An arginine on a loop of the target, an oxidoreductase, stands out at this site: the starting 94-residue minibinder meets it with a salt bridge, an aromatic ring and backbone hydrogen bonds. All structures and binding outcomes described here come from computational prediction, and none is measured.

Target sequence: MAAKAVAVIAGVGPGTGASIARRFAKSYAVALLARNPDNYQPIVREISSSGGHAVGISTDVTDEKSVKGAFTEITKTFPGAPLAAAIYNVGGGLVRKPFLELSGQEFEAGFASNGLGAFHFSQAAIPLLLKGLNLEYPPTLIFTGATASLKGSARLAPFTTGKFALRALSQSLAREFGPQGIHVSHVIVDGIIDIERTKQIHFDAPDAKLDPNSIADTYWYLHSQPRTTFTQEIDLRPYVEKW

Starting binder: HNLEDVRATLQYYEDNFDEFIDEFDDDGGDYATALAALHFKVAERVAEILGVDPDDFVNFMRDYLRDQGRSISDADIDDDIFLEIAEEYERRIR

Computed backbone of the complex, before any changes:
Amino acid sequence: MAAKAVAVIAGVGPGTGASIARRFAKSYAVALLARNPDNYQPIVREISSSGGHAVGISTDVTDEKSVKGAFTEITKTFPGAPLAAAIYNVGGGLVRKPFLELSGQEFEAGFASNGLGAFHFSQAAIPLLLKGLNLEYPPTLIFTGATASLKGSARLAPFTTGKFALRALSQSLAREFGPQGIHVSHVIVDGIIDIERTKQIHFDAPDAKLDPNSIADTYWYLHSQPRTTFTQEIDLRPYVEKW
Amino acid sequence: HNLEDVRATLQYYEDNFDEFIDEFDDDGGDYATALAALHFKVAERVAEILGVDPDDFVNFMRDYLRDQGRSISDADIDDDIFLEIAEEYERRIR
């Protein structure tokens, strides 16, 4: 049987995004959006070889036409399948520089993926999520934040401004579309993720790294919550972390 | 002196932060992981310059940061903080 619904994940690399993709692929066809196909193709192959349904679409979230094209491609690839979940996990914008040395272009670039990109993604996704109100679980829109969503550190003005804007957008959309049945949630994920590139990093304390599968299980838990009990914001860190 | 070489190296990493962080960043937004990887690379280089065991220096750095309420993945750990850690480590091992 063709997939009954689709989950869209923007911002896929080997950590959080890949684990979310694997978890949601157990239930849905998944569309993986990233600028560089090298970041999503291994996951697409893994899901497909296991009998799941996945497509990768090269997408620049800061380009409105690119985002619209990606969602058009999703509806063509999975005709008739409603959108069950949309997850915005996009990277970029990490700029550290003395404030008086920043150009306007550098500031805008540091903000673009977390502010403008999130706007484009949400504006394209929400109409499709509204068509999924009768699915088993509430249609879900999740934004991935960071400590920079909560803390404006020195020399990080472009990045932190973007992350605060992303959090603000999540709150506005939750208030507007929650009453219509869309679960909008903001997830703070911060800590070292236990993946191949971090294997050489050792801590005295046990369980000091985030388990990527445990992160993905939390995103699924948010999606599976009933409309009587929507989580608005959640903060995920290893127990040893301070921020 | 060794601390002068540490200072110059730390300034090189700071002056080129965008280039170094791009090496560890990807489309997936795992910023704390990228920062921790970069900071471990910098700490290993500092240990090499000081002629000390990298694992011991990294453990000292993490404990030092933890006592200040910080993590090795914090985005505001810059060259000044790294130099402070290197200076304190040298005082410890004397």
């Amino acid at each position: 049987m063709a997939a009954k619904a689709v989950a869209v994940i923007a911002g896929v690399g080997p950590g959080t995004g890949a684990s979310i993709a694997r978890r949601f692929a157990k239930s849905y066809a998944v569309a993986l959006l990233a600028r560089n196909p090298d970041n999503y193709q291994p996951i697409v192959r893994e899901i497909s070889s296991s009998g799941g349904h996945a497509v990768g679409i090269s997408t620049d979230v800061t380009d409105e036409k690119s985002v619209k094209g990606a969602f058009t491609e999703i509806t063509k690839t999975f005709p008739g399948a409603p959108l069950a979940a949309a997850i915005y996990n996009v990277g970029g914008g990490l700029v550290r520089k003395p404030f008086l040395e920043l150009s306007g272009q550098e500031f805008e670039a540091g903000f673009a993926s977390n502010g403008l990109g999130a706007f484009h993604f949400s504006q394209a996704a929400i109409p499709l999520l509204l068509k999924g109100l009768n699915l088993e679980y509430p249609p879900t829109l999740i934004f991935t934040g960071a400590t920079a969503s909560l803390k404006g550190s020195a020399r990080l003005a472009p990045f932190t401004t973007g992350k605060f804007a992303l959090r603000a957008l999540s709150q506005s959309l939750a208030r507007e579309f929650g009453p219509q049945g869309i679960h909008v949630s903001h997830v703070i994920v911060d800590g070292i993720i236990d993946i191949e590139r971090t294997k050489q990093i050792h801590f005295d304390a046990p369980d000091a790294k985030l388990d990527p599968n445990s992160i993905a299980d939390t995103y699924w838990y948010l999606h599976s919550q009933p409309r009587t009990t929507f989580t608005q914001e959640i903060d995920l860190r290893p127990y040893v972390e301070k921020w | 002196h060794n601390l002068e070489d540490v200072r110059a190296t730390l300034q090189y990493y700071e002056d080129n932060f965008d280039e170094f962080i791009d090496e560890f960043d990807d489309d997936g937004g795992d910023y704390a992981t990228a920062l921790a990887a970069l900071h471990f690379k910098v700490a290993e280089r500092v240990a090499e310059i000081l002629g000390v065991d990298p694992d011991d220096f990294v453990n000292f750095m993490r404990d030092y940061l933890r006592d200040q309420g910080r993590s090795i993945s914090d985005a505001d750990i810059d060259d000044d903080i790294f130099l402070e850690i290197a200076e304190e480590y040298e005082r410890r091992i004397r």

That arginine is R96, and binder helix 1 lies against it and target L94. An acidic binder loop reaches target T16, R35 and N89, helix 2 runs along target D190 to I193, and the loop after helix 3 returns to R96. Substitutions always refer to the binder, and each variant is compared with the running best, initially the starting design.

## Variant 1: G29V and D63R

Loop residue G29 only grazes target N89 to G91, while D63 in helix 3 has no lasting contact. Predicted binding is reduced. V29 rests against target G11 and N89, and R63 pairs with target D204, but binder D27 and G28 lose their hydrogen bonds to target N39 and N89. The branched valine may distort the loop.

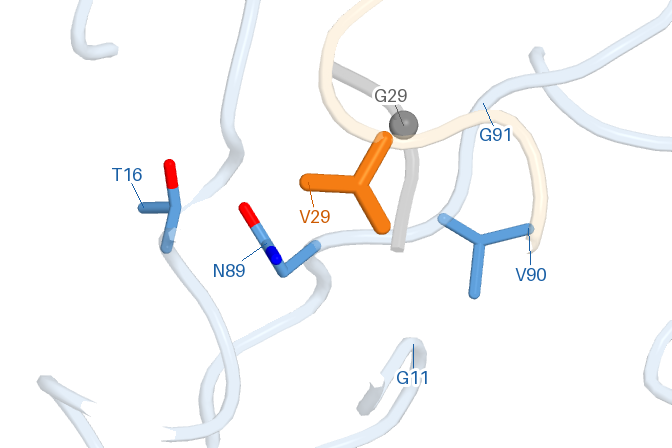
G29V beside target G11, T16 and N89 to G91, with the old side chain gray, the new one orange and target residues blue. The close-ups each come from a single predicted structure, whose polar contacts are dashed; the text follows the consensus of the predictions, so the two can differ.

## Variant 2: D18E and S73H

D18 in helix 1 skims target L94 to R96, and loop residue S73 skims target D190 and E241. Predicted binding is essentially unchanged, and neither substitution is kept. H73 hydrogen-bonds to both acids, while E18 contacts target V95 but approaches the like charge of target E106. Gain and repulsion may cancel.

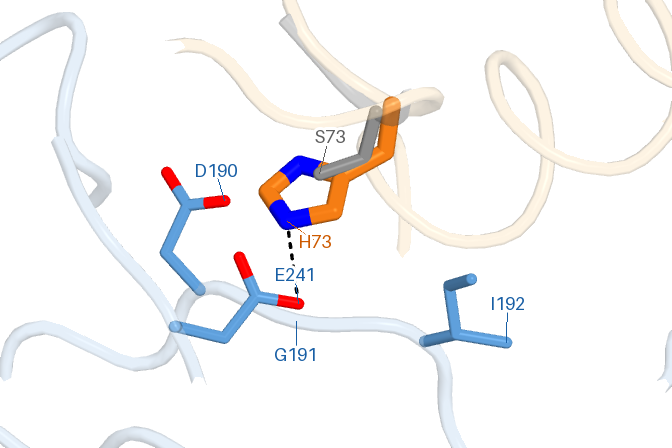
S73H with target D190, G191, I192 and E241.

## Variant 3: G28D and Y31A

The G28 backbone hydrogen-bonds to target N89. Y31 in helix 2 sits against target G91, G92, F159 and K163 and bonds to the G92 backbone. This variant is inferior by the score. D28 bonds to the target backbone around G13 to G17, but A31 retains only F159. Losing the tyrosine's packing plausibly outweighs the new bonds, although the aspartate may carry its own cost.

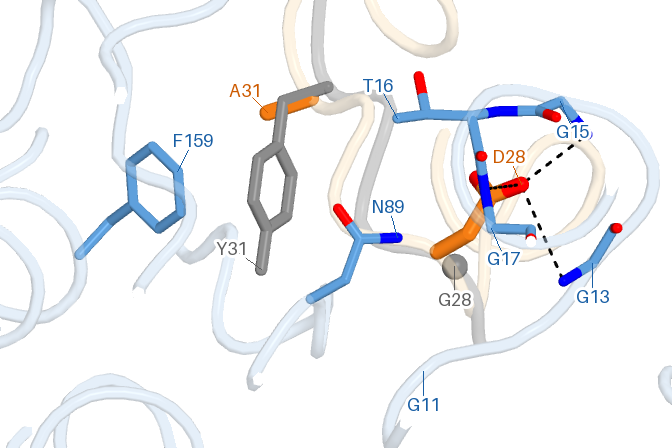
G28D and Y31A with target G13, G15, T16, G17, N89 and F159.

## Variant 4: F17Q and I77N

F17 in helix 1 covers target L94 and R96, and loop residue I77 bonds to R96 through its backbone. The pair is predicted to destabilize the complex severely. N77 keeps that bond and Q17 bonds to the R96 backbone, but its L94 contact disappears, as does binder E14's salt bridge to R96. Replacing hydrophobic side chains with amides probably weakens the packing around this target loop.

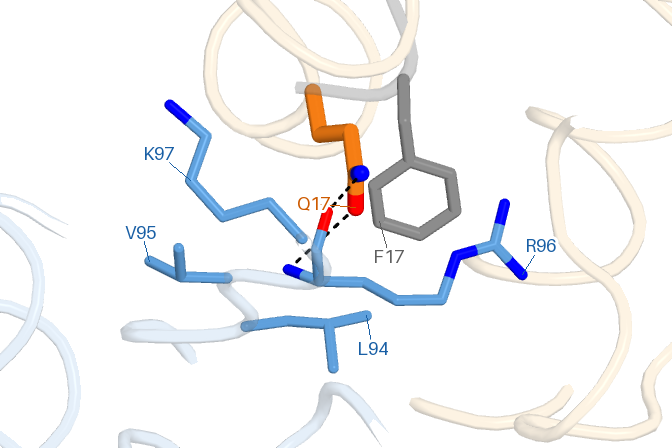
F17Q with target L94, V95, R96 and K97.

## Variant 5: D27Q and G28S

Loop residue D27 forms a salt bridge with target R35 and hydrogen bonds with target N36, N39 and G91; G28 bonds to target N89. The substitutions are predicted to be harmful. S28 preserves its backbone bond, whereas Q27 engages only R35. A neutral amide seems a poor replacement for a carboxylate surrounded by donors.

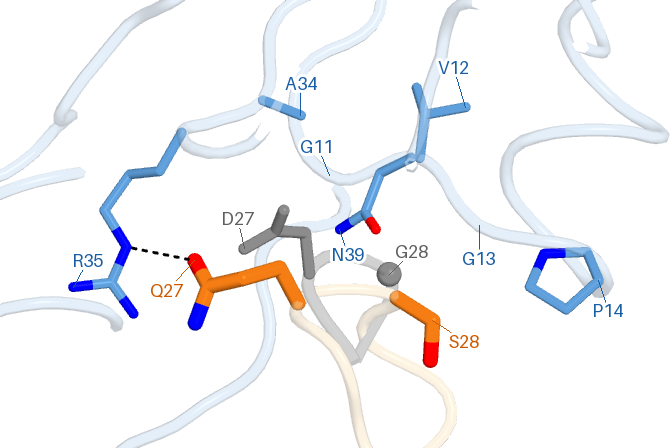
D27Q and G28S with target G11 to P14, A34, R35 and N39.

## Variant 6: A37L and I77V

A37 in helix 2 scarcely reaches target I201, and the I77 backbone bonds to target R96. Predicted binding is improved, and both substitutions enter the running best. L37 lies against target R197 and T198, V77 keeps the backbone bond, and binder R66 gains a salt bridge to target D204. Leucine probably fills space that alanine leaves open, though its effect is not separated from the valine's.

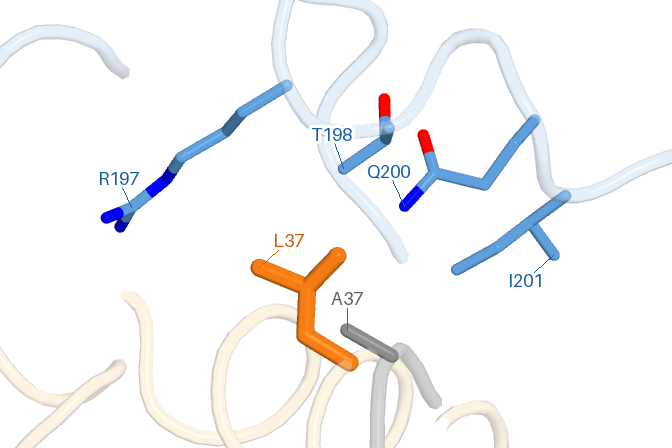
A37L with target R197, T198, Q200 and I201.

## Variant 7: F17Q and D79R

F17 rests on target L94 and R96, while D79 in helix 4 pairs with target R155. The result is far inferior by the score. Q17 offers only a hydrogen bond to R96, R79 finds no stable partner, and binder E14 loses its salt bridges to both arginines. Since F17Q also features in variant 4, the missing ring is the likeliest shared cause.

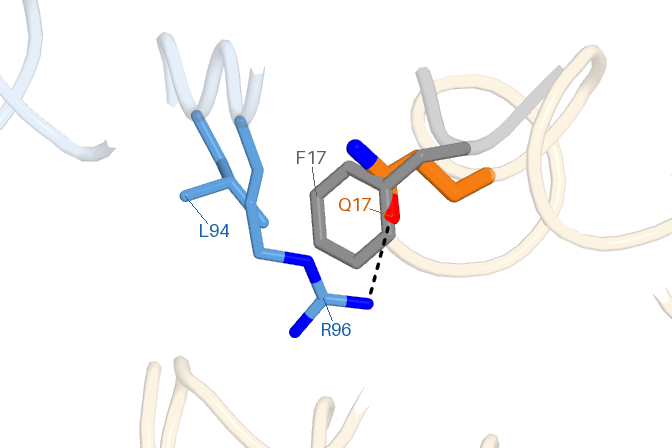
F17Q with target L94 and R96.

## Variant 8: F17R and A75D

F17 contacts target L94 and R96. Loop residue A75 touches target L156 and bonds to R96 through its backbone. Together the substitutions are predicted to destabilize the complex. D75 adds a hydrogen bond to target S153, but R17 leaves L94 and places a positive charge beside R96. Repulsion and lost hydrophobic contact may both contribute.

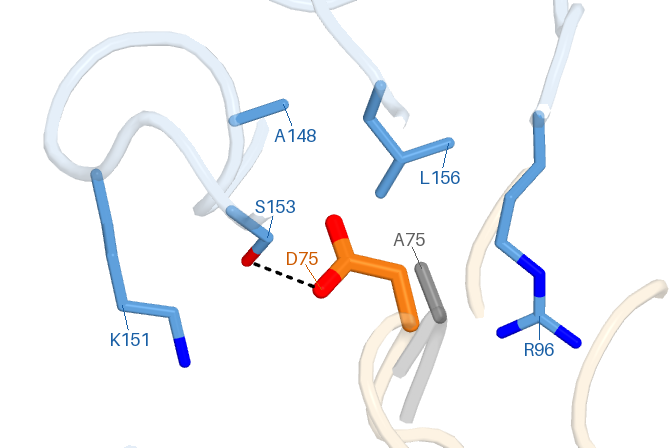
A75D with target R96, A148, K151, S153 and L156.

## Variant 9: D78Y and D79W

Both aspartates form salt bridges with target R155, and D78 also touches target R96. The exchange is predicted to be harmless but brings no gain, so it is not carried forward. Y78 lies against both arginines and bonds to the backbone of target A154, while W79 makes little contact. Aromatic packing may compensate for the lost charge pairs.

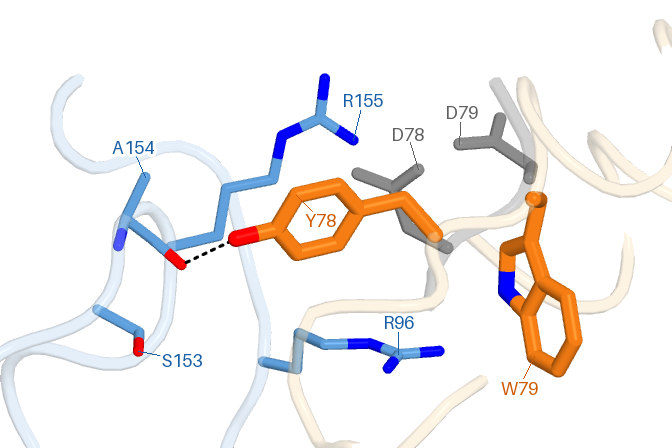
D78Y and D79W with target R96, S153, A154 and R155.

## Variant 10: D27F and A75R

D27 holds the polar network around target R35, and A75 contacts target R96 and L156. Here predicted binding is reduced. F27 settles instead against target P14, I195 and R197, while R75 reaches target F159 and pairs with target D190. These gains apparently do not repay the loss of the network and of contacts from binder F24 and L37 to R197.

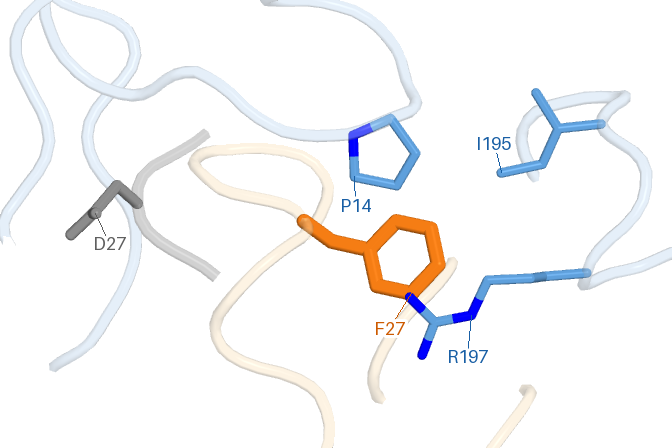
D27F with target P14, I195 and R197, the old binder overlaid on the new pose.

## Variant 11: E14I and D26E

E14 in helix 1 bridges target R96 and R155, and loop residue D26 pairs with target R197. The combination is predicted to be harmful. I14 makes no lasting contact, and E26 switches to target R35 and its neighbors. Binder F17 also slips off R96. The cost could lie in the lost charge at position 14, the rearranged loop, or both.

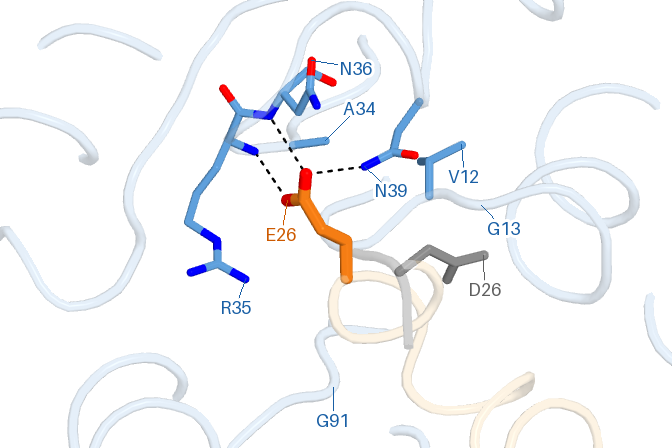
D26E with target A34, R35, N36 and N39.

## Variant 12: F40T and D76Y

F40 in helix 2 leans on target Q200 and I201, whereas loop residue D76 only brushes target R96. Predicted binding is greatly reduced. T40 hardly reaches I201, Y76 contacts target I192, and binder A75 loses its backbone bond to R96. Threonine is probably too small to replace the ring, and the tyrosine may displace its own loop.

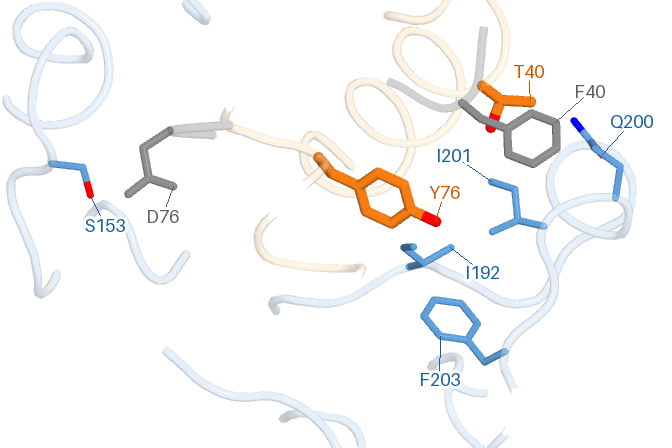
F40T and D76Y with target S153, I192, Q200, I201 and F203.

## Variant 13: L37D and A75G

L37 sits against target R197 and T198, and A75 against target L156. By the score, this variant is inferior. D37 forms a salt bridge with R197, but the packing at both positions is lost and the binder shifts on the target. A charge pair appears not to make up for the nonpolar contact, and glycine may also loosen the loop.

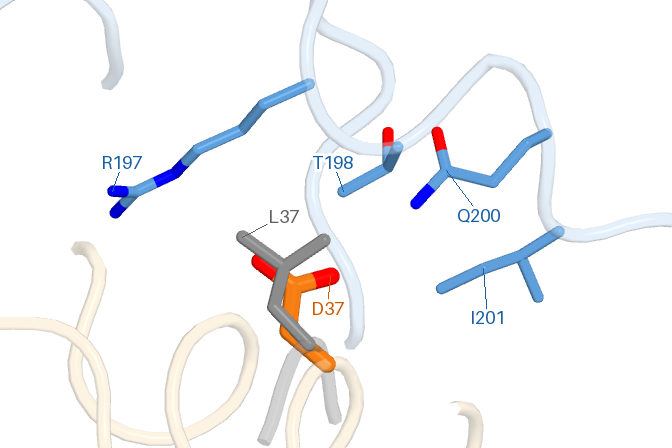
L37D with target R197, T198, Q200 and I201.

## Variant 14: A32S and R66S

A32 in helix 2 touches target G191, and R66 in helix 3 pairs with target D204. The substitutions are predicted to stabilize the complex, and both join the running best. S32 hydrogen-bonds to target D190 and the G191 backbone. S66 gives up the salt bridge, while binder N59 now engages target H202 to D204. The small hydroxyl plausibly suits its tight polar setting, and removing the arginine may let helix 3 settle, but neither effect is isolated.

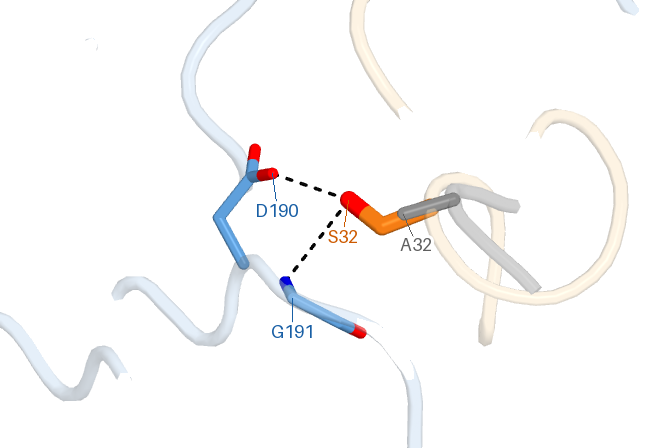
A32S with target D190 and G191.

## Variant 15: S73H and A75M

S73 lies loosely by target D190 to I192, and A75 contacts target R96 and L156. The pair is predicted to be harmful. H73 bonds to target D190 and E241, and M75 extends to target A148 and F159, but binder N59 loses target H202 and F203. Because S73H appears tolerated in variant 2, the methionine or their combined bulk is the likelier cause.

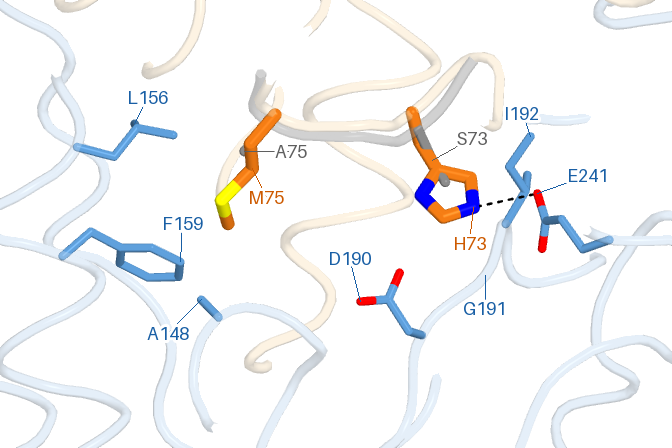
A75M and S73H with target A148, L156, F159, D190 and E241.

## Variant 16: R70H and D74M

In the loop after helix 3, R70 grazes target K242 and D74 sits near the like charge of target D190. Predicted binding is sharply reduced. Neither new side chain gains a firm contact, and binder E14 and A75 lose their bonds to target R96. The local contacts do not explain so large a drop; a change in loop shape is possible.

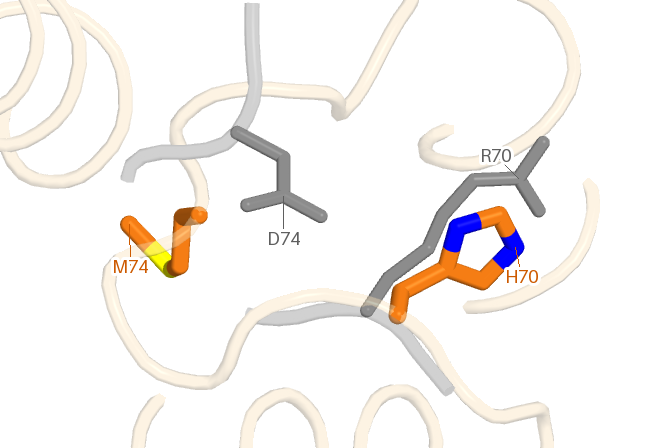
D74M and R70H, with the old binder overlaid on the new pose and no target residue near enough to draw.

## Variant 17: D27E and D30S

D27 pairs with target R35, while D30 hydrogen-bonds to the backbone and side chain of target T16. The variant is inferior by the score. E27 keeps the salt bridge, but S30 no longer bonds to T16, and binder S32 loses its bond to target D190. The missing carboxylate at position 30 is a likely cause, though the longer glutamate may also strain the loop.

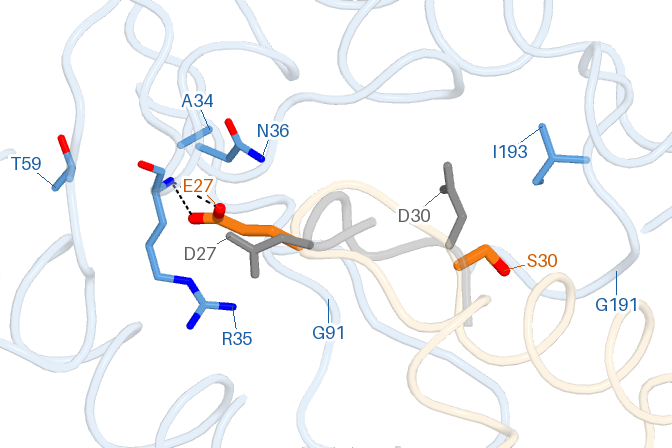
D27E and D30S with target A34, R35, G91, G191 and I193.

## Variant 18: G28D and R62Q

G28 bonds to target N89. R62 in helix 3 contacts target F203 and V240 and pairs with target E241. The substitutions are predicted to be very harmful. Q62 bonds only to the backbone of target H202. D28 engages the target backbone at G13, G15 and G17, while binder D30 loses target T16. The aspartates may compete for one site, compounding the loss of the arginine.

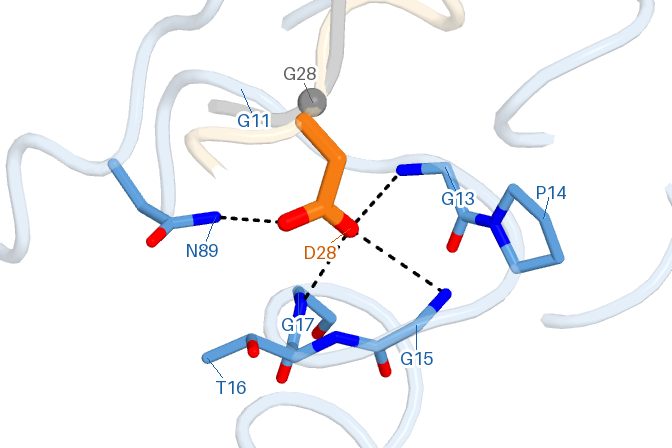
G28D with target G13, G15, T16, G17 and N89.

## The final design

The overall best is variant 14, which carries A32S, A37L, R66S and I77V. It is far superior to the starting design by the score, and its interface is predicted with confidence.

Final binder: HNLEDVRATLQYYEDNFDEFIDEFDDDGGDYSTALALLHFKVAERVAEILGVDPDDFVNFMRDYLSDQGRSISDADVDDDIFLEIAEEYERRIR

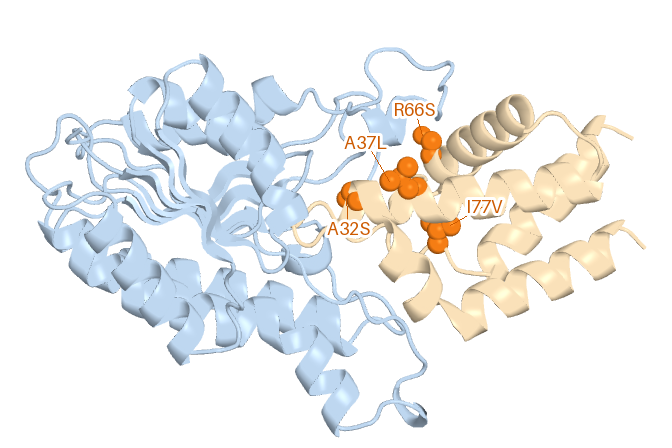
The final complex, with the target pale blue, the binder pale orange and side chains that differ from the start as orange spheres.

## What the target favors

Because substitutions come in pairs, preferences at single positions are inferences. The predictions favor hydrophobic packing from the binder's helices: an aromatic ring at 17 over target L94 and R96, tyrosine at 31 near target F159 and K163, leucine at 37 against target R197 and T198, and phenylalanine at 40 beside target I201.

Among polar contacts, they favor aspartates at binder 27 and 30 facing target R35 and T16, with glycines between them. Serine at 32 suits target D190, in combination with serine at 66. Glutamate at 14 serves target R96 and R155, and arginine at 62 serves target E241. Alanine at 75 and valine at 77 present their backbones to R96.

The predictions disfavor polar replacements for the packing residues, added side chains at binder 28 and 29, and changes that disturb the loop after helix 3. They give little support to seeking extra salt bridges or bulk at the expense of established contacts.